The starting design is a 63-residue minibinder modelled against a thioesterase from Roseivirga.

Target sequence: MSRIRIELPENQVFETILRVRISDINYGNHLGNDSVLSLMHEARFQFYKSLGYTDELNIDGVGTIQVDTAIQYKGEGFHGDEIVAAIYLGDTTAKSMDLFYKLTTGSPDRLIALGKTGIAFYNYETRKVSAMPEAIKNKLDGLSA

Starting binder: GEPPDFEVIFLNPDENTERLVEEYSEGYELIKVEENEDERVMTYRSKEDGSILVIHVAKNPFQ

This is the structural model for those sequences.
């Protein structure tokens, strides 16, 4: 089975609205790889802020690092589009979490892209994966209720 | 018609990178490799339906 087939888990934990800028549009009227990555990053940053965090390198005293990022392009995005970015919480481990992204636009909603980031808690001094802090683990567990 | 499945993977390099490349590309045929000072980029095509997979492997770890 391909690891790149993105299937959204059931647990939507966050949603935000983002604007497509002219700089987000590549030749051929598709959102570019950089643009989709930037939209996912902005949504993730807002999600962290909704949990009380202002710095991805300091989540309860521990940094984070992306292990992998996957994007499946489904449709076109255009300048001026209002993008709804939904974040879903996937599997968590003692040291990591998966975040999934659905980017839609328009009325009725039109799917633009699906995304996934594997995120590990990480000690940048030792360059090793470390445990997920209890405080964020409790916050994430509360979102699954 | 509808855009073909177009999938892009970005890997932060570590000891598992080559294993992950093999796992993500299972069922695909490598059609192009590009490399610069920042990354290696491998483009694959599915033998089943012609969909495109692109795997980027950074040369230096990133956040």
């Amino acid at each position: 089975m391909s690891r790149i087939r993105i299937e959204l888990p059931e647990n939507q934990v966050f949603e935000t609205i983002l604007r497509v800028r002219i700089s987000d549009i590549n030749y051929g009227n598709h959102l570019g790889n950089d643009s989709v990555l930037s939209l996912m990053h902005e949504a993730r940053f807002q999600f962290y802020k909704s949990l009380g965090y202002t710095d991805e390198l300091n989540i309860d005293g521990v940094g984070t690092i992306q292990v992998d990022t996957a994007i499946q392009y489904k449709g076109e995005g255009f300048h001026g589009d209002e993008i709804v970015a939904a974040i879903y919480l996937g599997d968590t481990t003692a040291k990591s979490m998966d975040l999934f992204y659905k980017l839609t636009t328009g009325s009725p909603d039109r799917l633009i892209a699906l995304g996934k980031t594997g995120i590990a808690f990480y000690n940048y001094e030792t360059r090793k994966v470390s445990a997920m802090p209890e405080a964020i683990k409790n916050k994430l567990d509360g979102l699954s209720a | 018609g509808e855009p073909p499945d177009f999938e892009v993977i970005f890997l932060n390099p570590d000891e598992n990178t080559e294993r992950l490349v093999e796992e993500y590309s299972e069922g695909y045929e490598l059609i192009k490799v590009e490399e610069n000072e920042d990354e290696r980029v491998m483009t694959y095509r599915s033998k089943e339906d012609g969909s495109i997979l692109v795997i980027h492997v950074a040369k230096n770890p990133f956040q």

Every structure and outcome here is computed, and none is confirmed by experiment.

The binder lays its first strand alongside a target strand. Binder F6, V8, F10 and the loop residue N12 form backbone hydrogen bonds with target Y73, I71, T69 and V67, respectively. Binder E7, I9, Y24 and L53 gather around target I4. Each step changes the working design, meaning the best one so far.

## Step 1: positions 3, 6 and 8

Do P3→E, F6→H and V8→I reduce the binder's hold?

Prediction: Yes, the hold is reduced. Binder F6 and V8 rest against target Y73, while P3 has no regular partner. The variant cannot be placed reliably. Histidine may be too polar here, or isoleucine too bulky.

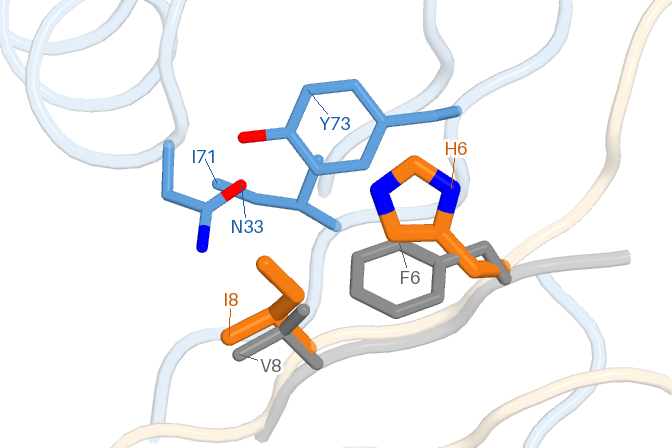
V8→I and F6→H, with old side chains gray, new ones orange, and target N33, I71 and Y73 blue. The close-ups each come from a single predicted structure, whose polar contacts are dashed; only those that persist from model to model count as bonds in the text.

## Step 2: positions 6, 11 and 49

Should F6→I, L11→E and D49→V be avoided?

Prediction: Yes, binding drops sharply. No dependable arrangement emerges. Isoleucine removes the ring beside target Y73, and glutamate adds a negative charge where L11 grazes target D68, so poorer packing and repulsion are both plausible.

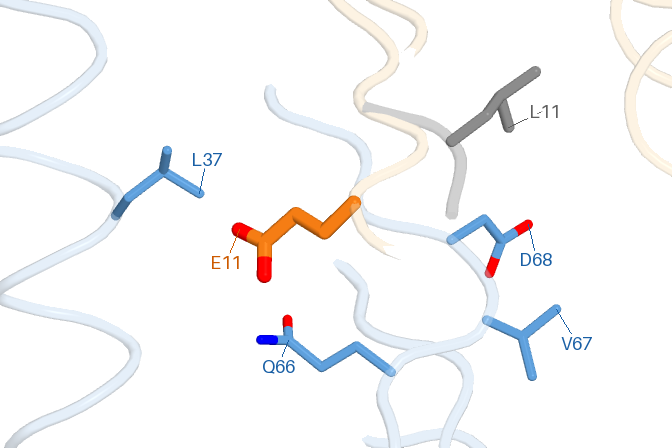
L11→E overlaid on the earlier pose, with target L37, Q66, V67 and D68.

## Step 3: positions 5, 9 and 10

Are D5→E, I9→Q and F10→T worth making?

Prediction: Probably not; binding falls. Binder D5 pairs with target R5 and K74, I9 meets target I4 and A70, and F10 covers target L37 and T69. The new contacts are uncertain, but making two hydrophobic residues polar probably sacrifices packing.

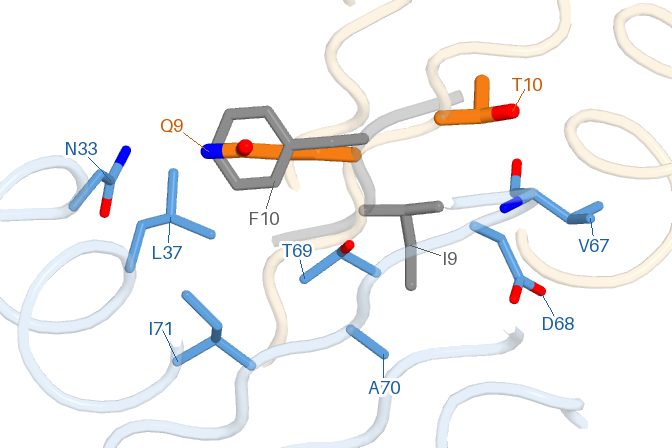
F10→T and I9→Q overlaid on the earlier pose, with target L37, T69 and A70.

## Step 4: positions 6, 8 and 63

Is the variant with F6→E, V8→I and Q63→D worse than the working design?

Prediction: Yes, worse. The ring beside target Y73 goes again, as does the glutamine lying against target L57 and Y124. With the variant's placement unresolved, no single substitution can take the blame.

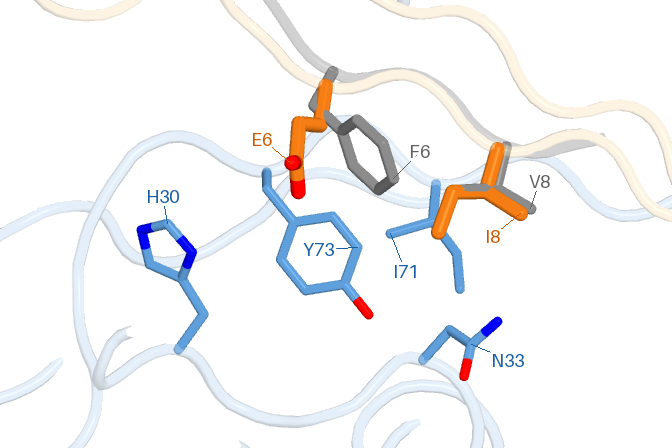
V8→I and F6→E with target H30, N33, I71 and Y73.

## Step 5: positions 7, 24 and 63

What is the verdict on E7→W, Y24→S and Q63→M?

Prediction: Unfavourable; binding goes far down. Binder E7 hydrogen-bonds to target Q72, and binder Y24 to target D68. Both touch target I4. The variant has no trustworthy pose, though serine seems too short to do the tyrosine's job.

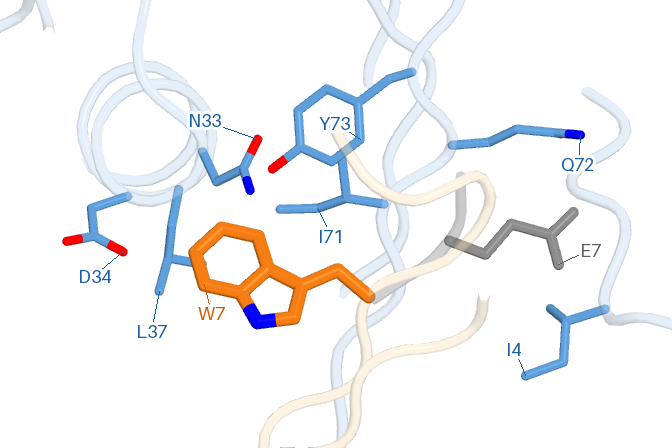
E7→W with target I4, I71, Q72 and Y73.

## Step 6: positions 6, 7 and 14

Do F6→Y, E7→F and D14→T loosen the hold?

Prediction: No, it becomes firmer. Binder Y6 preserves the backbone bond and packing with target Y73. F7 still meets target I4 and Q72, giving up a hydrogen bond to the latter for what may be better hydrophobic contact. T14 only brushes target I65 and V67, and binder Q63 lets go of target Q66 and Y124. All three substitutions are carried forward.

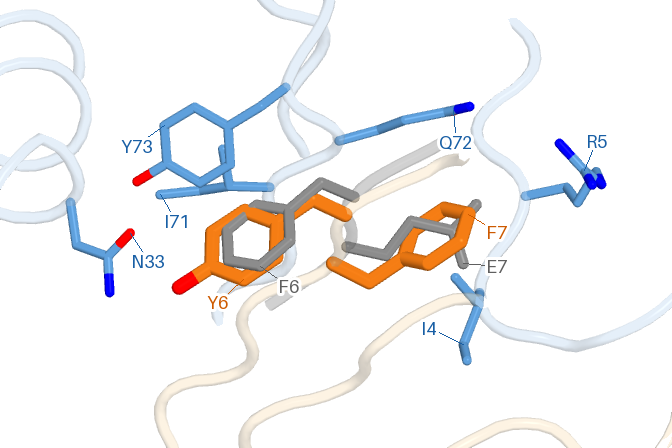
F6→Y and E7→F with target I4, Q72 and Y73.

## Step 7: positions 8, 10 and 15

Should we steer clear of V8→Y, F10→N and E15→N?

Prediction: Yes, binding drops. The backbone bonds survive, and binder Y8 reaches target L37 and I71, but N10 loses the phenylalanine's packing against target L37 and T69. That loss may outweigh the added ring. Position 15 stays uninvolved.

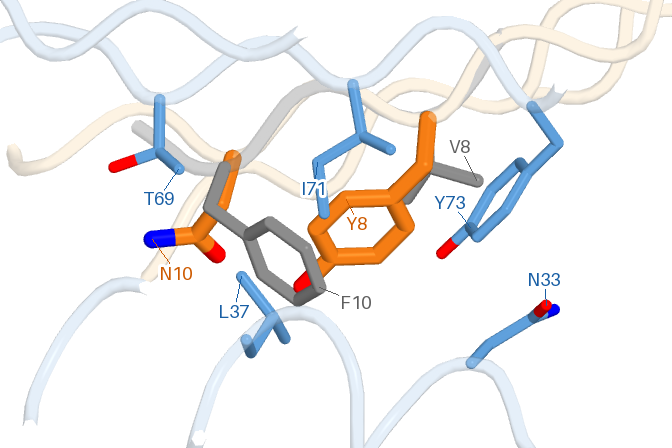
V8→Y and F10→N with target L37, T69, I71 and Y73.

## Step 8: positions 9, 11 and 28

Are I9→F, L11→P and Y28→F worth it?

Prediction: Probably, yes; a gain in binding is expected. The binder strand slips by one residue, so D5, F7 and F9 now make the backbone bonds to target Y73, I71 and T69. Binder Y6 moves to target I4 and Q72, and binder F10 to target D68.

Position 11 trades target D68 for Q66, while position 28 stays on target I4. Proline restricts the backbone and might encourage the new alignment, but its effect is not isolated. All three join the working design.

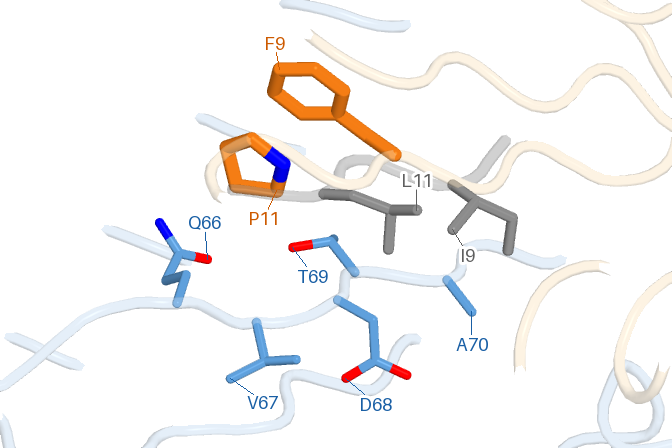
I9→F and L11→P with target Q66, D68, T69 and A70.

## Step 9: positions 10, 12 and 26

Does the variant with F10→Y, N12→D and E26→Q bind worse than the working design?

Prediction: Yes, far worse. Binder F10 lies against target D68, E26 contacts target M1 and S2, and N12 hydrogen-bonds to the backbone of target Q66. Aspartate lacks asparagine's donor group, a possible cause, though the variant's position is too uncertain to tell.

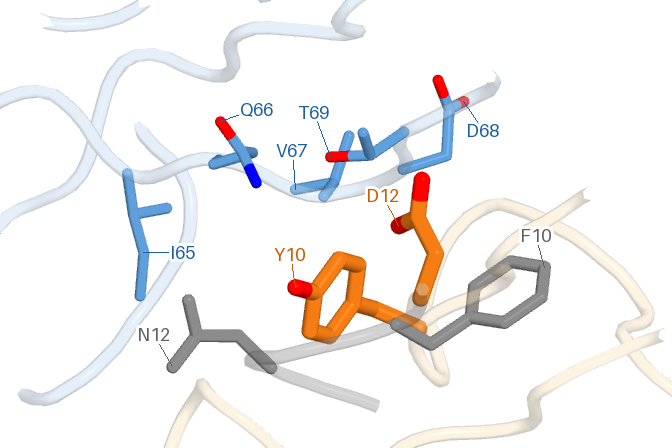
F10→Y and N12→D with target I65, Q66 and D68.

## Step 10: positions 7, 10 and 60

How should we judge F7→E, F10→L and N60→E?

Prediction: Favourably; binding goes up. Binder E7 gives up the ring's contacts with target L37 and I71, keeps the backbone bond, and adds a hydrogen bond to target Y73. Binder F9 now settles against target L37 and T69, so the strand seems to gain a polar link while keeping L37 covered. L10 remains beside target D68, and E60 has no lasting contact. All three are kept.

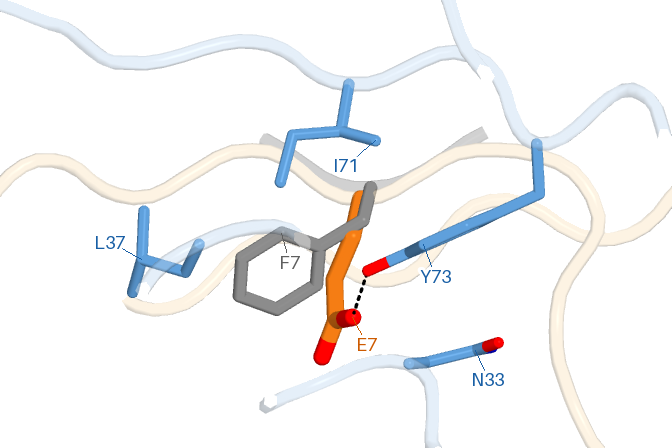
F7→E with target N33, L37, I71 and Y73.

## Step 11: positions 7, 9 and 62

Do E7→F, F9→H and F62→Q weaken the hold?

Prediction: Yes, it weakens. Binder F7 reaches target L37 again but cannot hydrogen-bond to Y73 as glutamate does. The more polar H9 retains its backbone bond without packing against target L37 and T69. Either loss could matter. Position 62 stays clear of the interface.

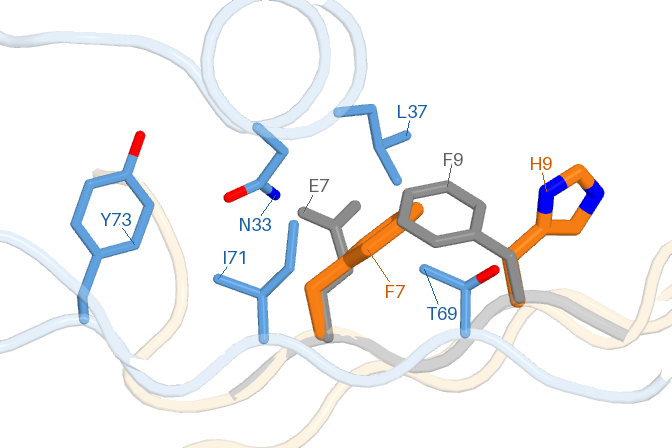
E7→F and F9→H with target L37, T69, I71 and Y73.

## Step 12: positions 7, 10 and 20

Should E7→F, L10→F and L20→M be avoided?

Prediction: Yes, binding drops. The side-chain hydrogen bond to target Y73 disappears, and as binder F7 takes up target L37, binder F9 loses its packing. The two rings may compete for one patch. Position 10 stays on target D68, while position 20 moves from target R3 to V67 and D68.

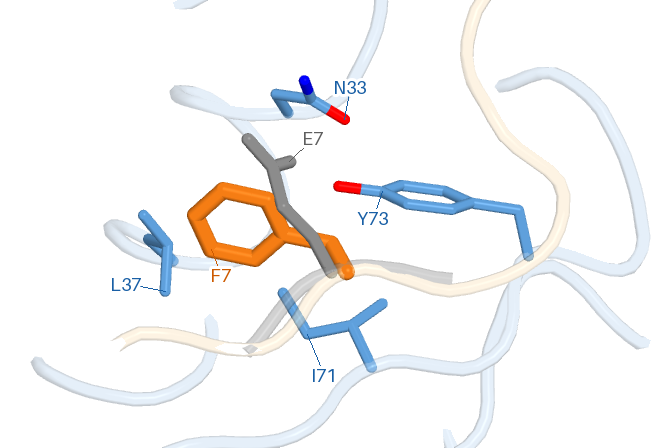
E7→F with target N33, L37, I71 and Y73.

## Step 13: positions 3, 12 and 26

Are P3→H, N12→Q and E26→V worthwhile?

Prediction: Not for binding; little change is expected. Binder Q12 keeps contact with target I65 but loses the hydrogen bond to target Q66, which suggests that bond is dispensable and cannot alone explain step 9. Positions 3 and 26 stay near target N33 and S2, respectively. The working design is unchanged.

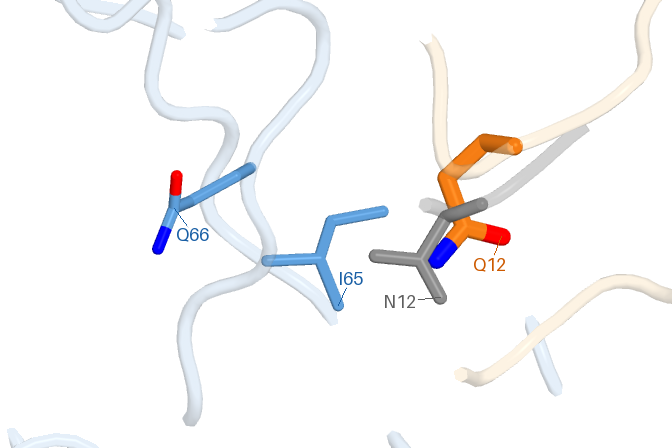
N12→Q with target I65 and Q66.

## Step 14: positions 3, 7 and 61

Is the variant with P3→T, E7→D and P61→Y worse than the working design?

Prediction: No, they are comparable. Binder D7 reproduces glutamate's bonds to target I71 and Y73, so either acidic side chain appears to serve. T3 only skims target N33, and Y61 finds no regular partner. None is carried forward.

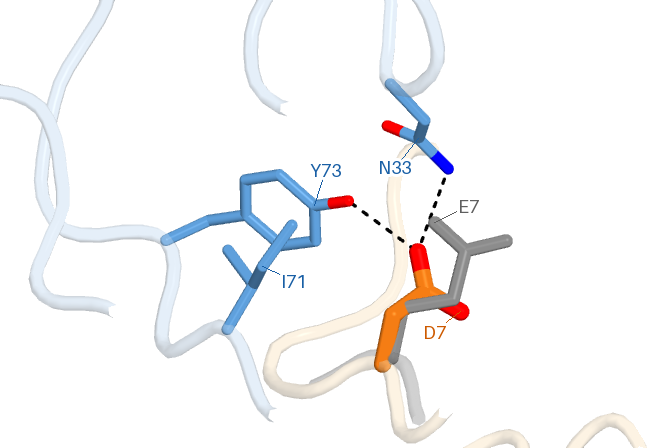
E7→D with target N33, I71 and Y73.

## Step 15: positions 6, 9 and 12

What verdict do Y6→V, F9→E and N12→F receive?

Prediction: Unfavourable; binding falls steeply. Binder V6 still touches target I4 and Q72, and F12 swaps the bond to target Q66 for contact with Y122. E9 keeps its backbone bond but no longer covers target L37 and T69. A charge is probably a poor replacement for a ring beside that leucine.

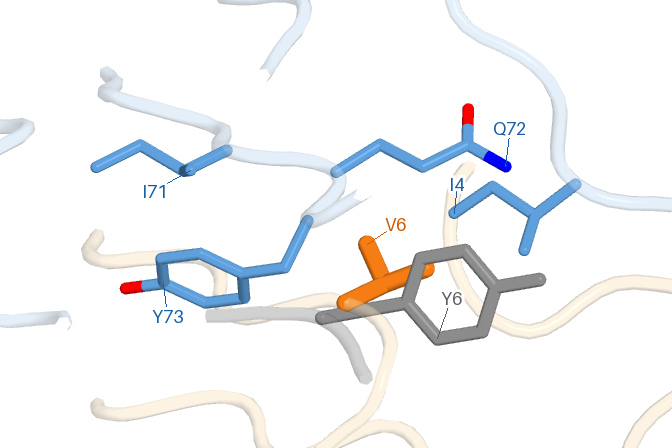
Y6→V with target I4, I71, Q72 and Y73.

## Step 16: positions 9, 19 and 24

Do F9→H, R19→Y and Y24→Q reduce the hold?

Prediction: Yes, greatly. Binder Y24 hydrogen-bonds to target S2, R3 and D68 and nestles against I4 and A70, whereas Q24 merely grazes S2 and I4. The binder repositions, and H9 loses its footing on the target. Removing binder R19 from beside the likewise positive target R3 apparently cannot compensate.

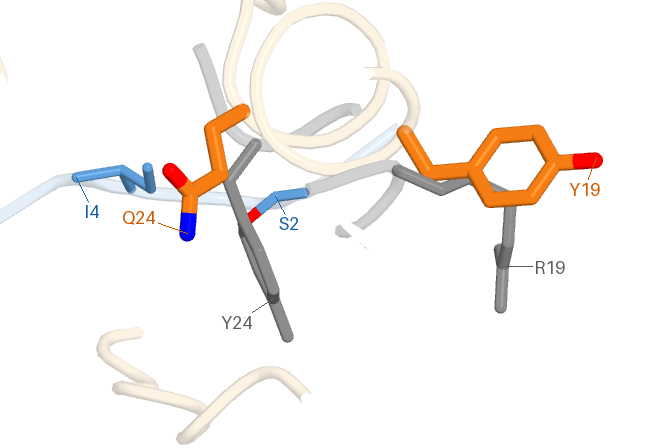
Y24→Q and R19→Y with target S2 and I4, the old binder overlaid on the new pose.

## Step 17: positions 5, 7 and 26

Should we pass on D5→F, E7→L and E26→T?

Prediction: Yes, binding drops sharply. Binder F5 adds packing against target N33 and Y73, and T26 stays on target S2. L7 still touches target Y73 but cannot hydrogen-bond to it. That fits the other results at position 7 since the strand slipped, though the contacts do not fully explain so large a fall.

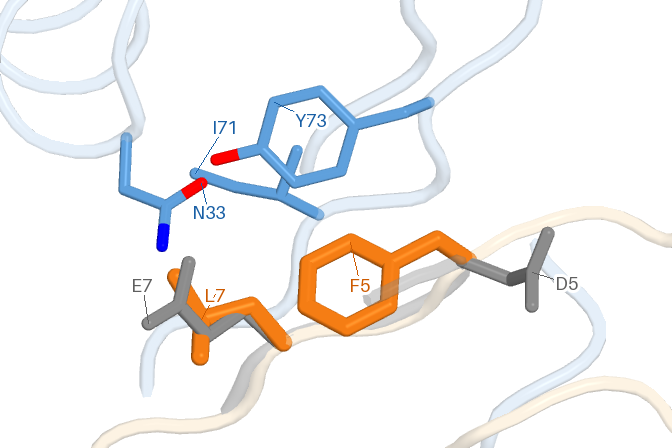
E7→L and D5→F with target N33, I71 and Y73.

## What this target wants

The best design comes from step 10 and is predicted to bind far better than the start, with a confidently modelled interface. It carries F6→Y, I9→F, F10→L, L11→P, D14→T, Y28→F and N60→E. Position 7 is glutamate again, in new surroundings.

Final binder: GEPPDYEVFLPNPTENTERLVEEYSEGFELIKVEENEDERVMTYRSKEDGSILVIHVAKEPFQ

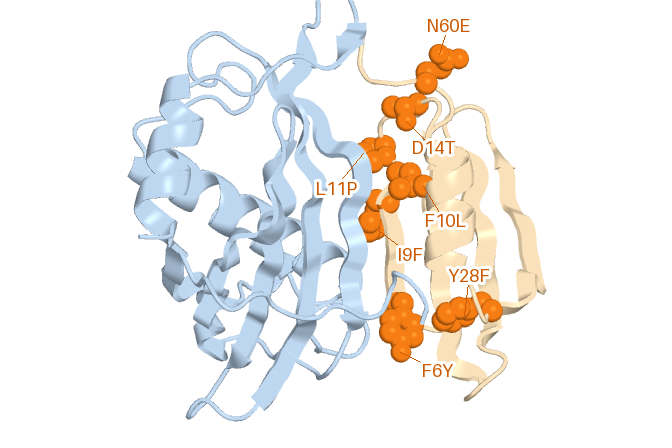
The final complex, with the target pale blue, the binder pale orange, and side chains that differ from the start as orange spheres.

The predictions favour a binder strand whose positions 5, 7 and 9 pair with the backbone of target Y73, I71 and T69. Because substitutions always come in groups, individual preferences are inferred. In this alignment, binder position 7 favours glutamate or aspartate, which hydrogen-bond to target Y73, and position 9 favours phenylalanine against target L37 and T69. Tyrosine at binder position 24 links target R3 and D68 and joins binder Y6, F28 and L53 around target I4. Binder positions 3 and 61 look tolerant.

In the same alignment, the predictions disfavour hydrophobic residues at binder position 7, histidine or glutamate at 9, and a smaller polar residue in place of Y24. Check the alignment before applying these preferences, since a slip of one residue gives the strand's side chains different neighbours.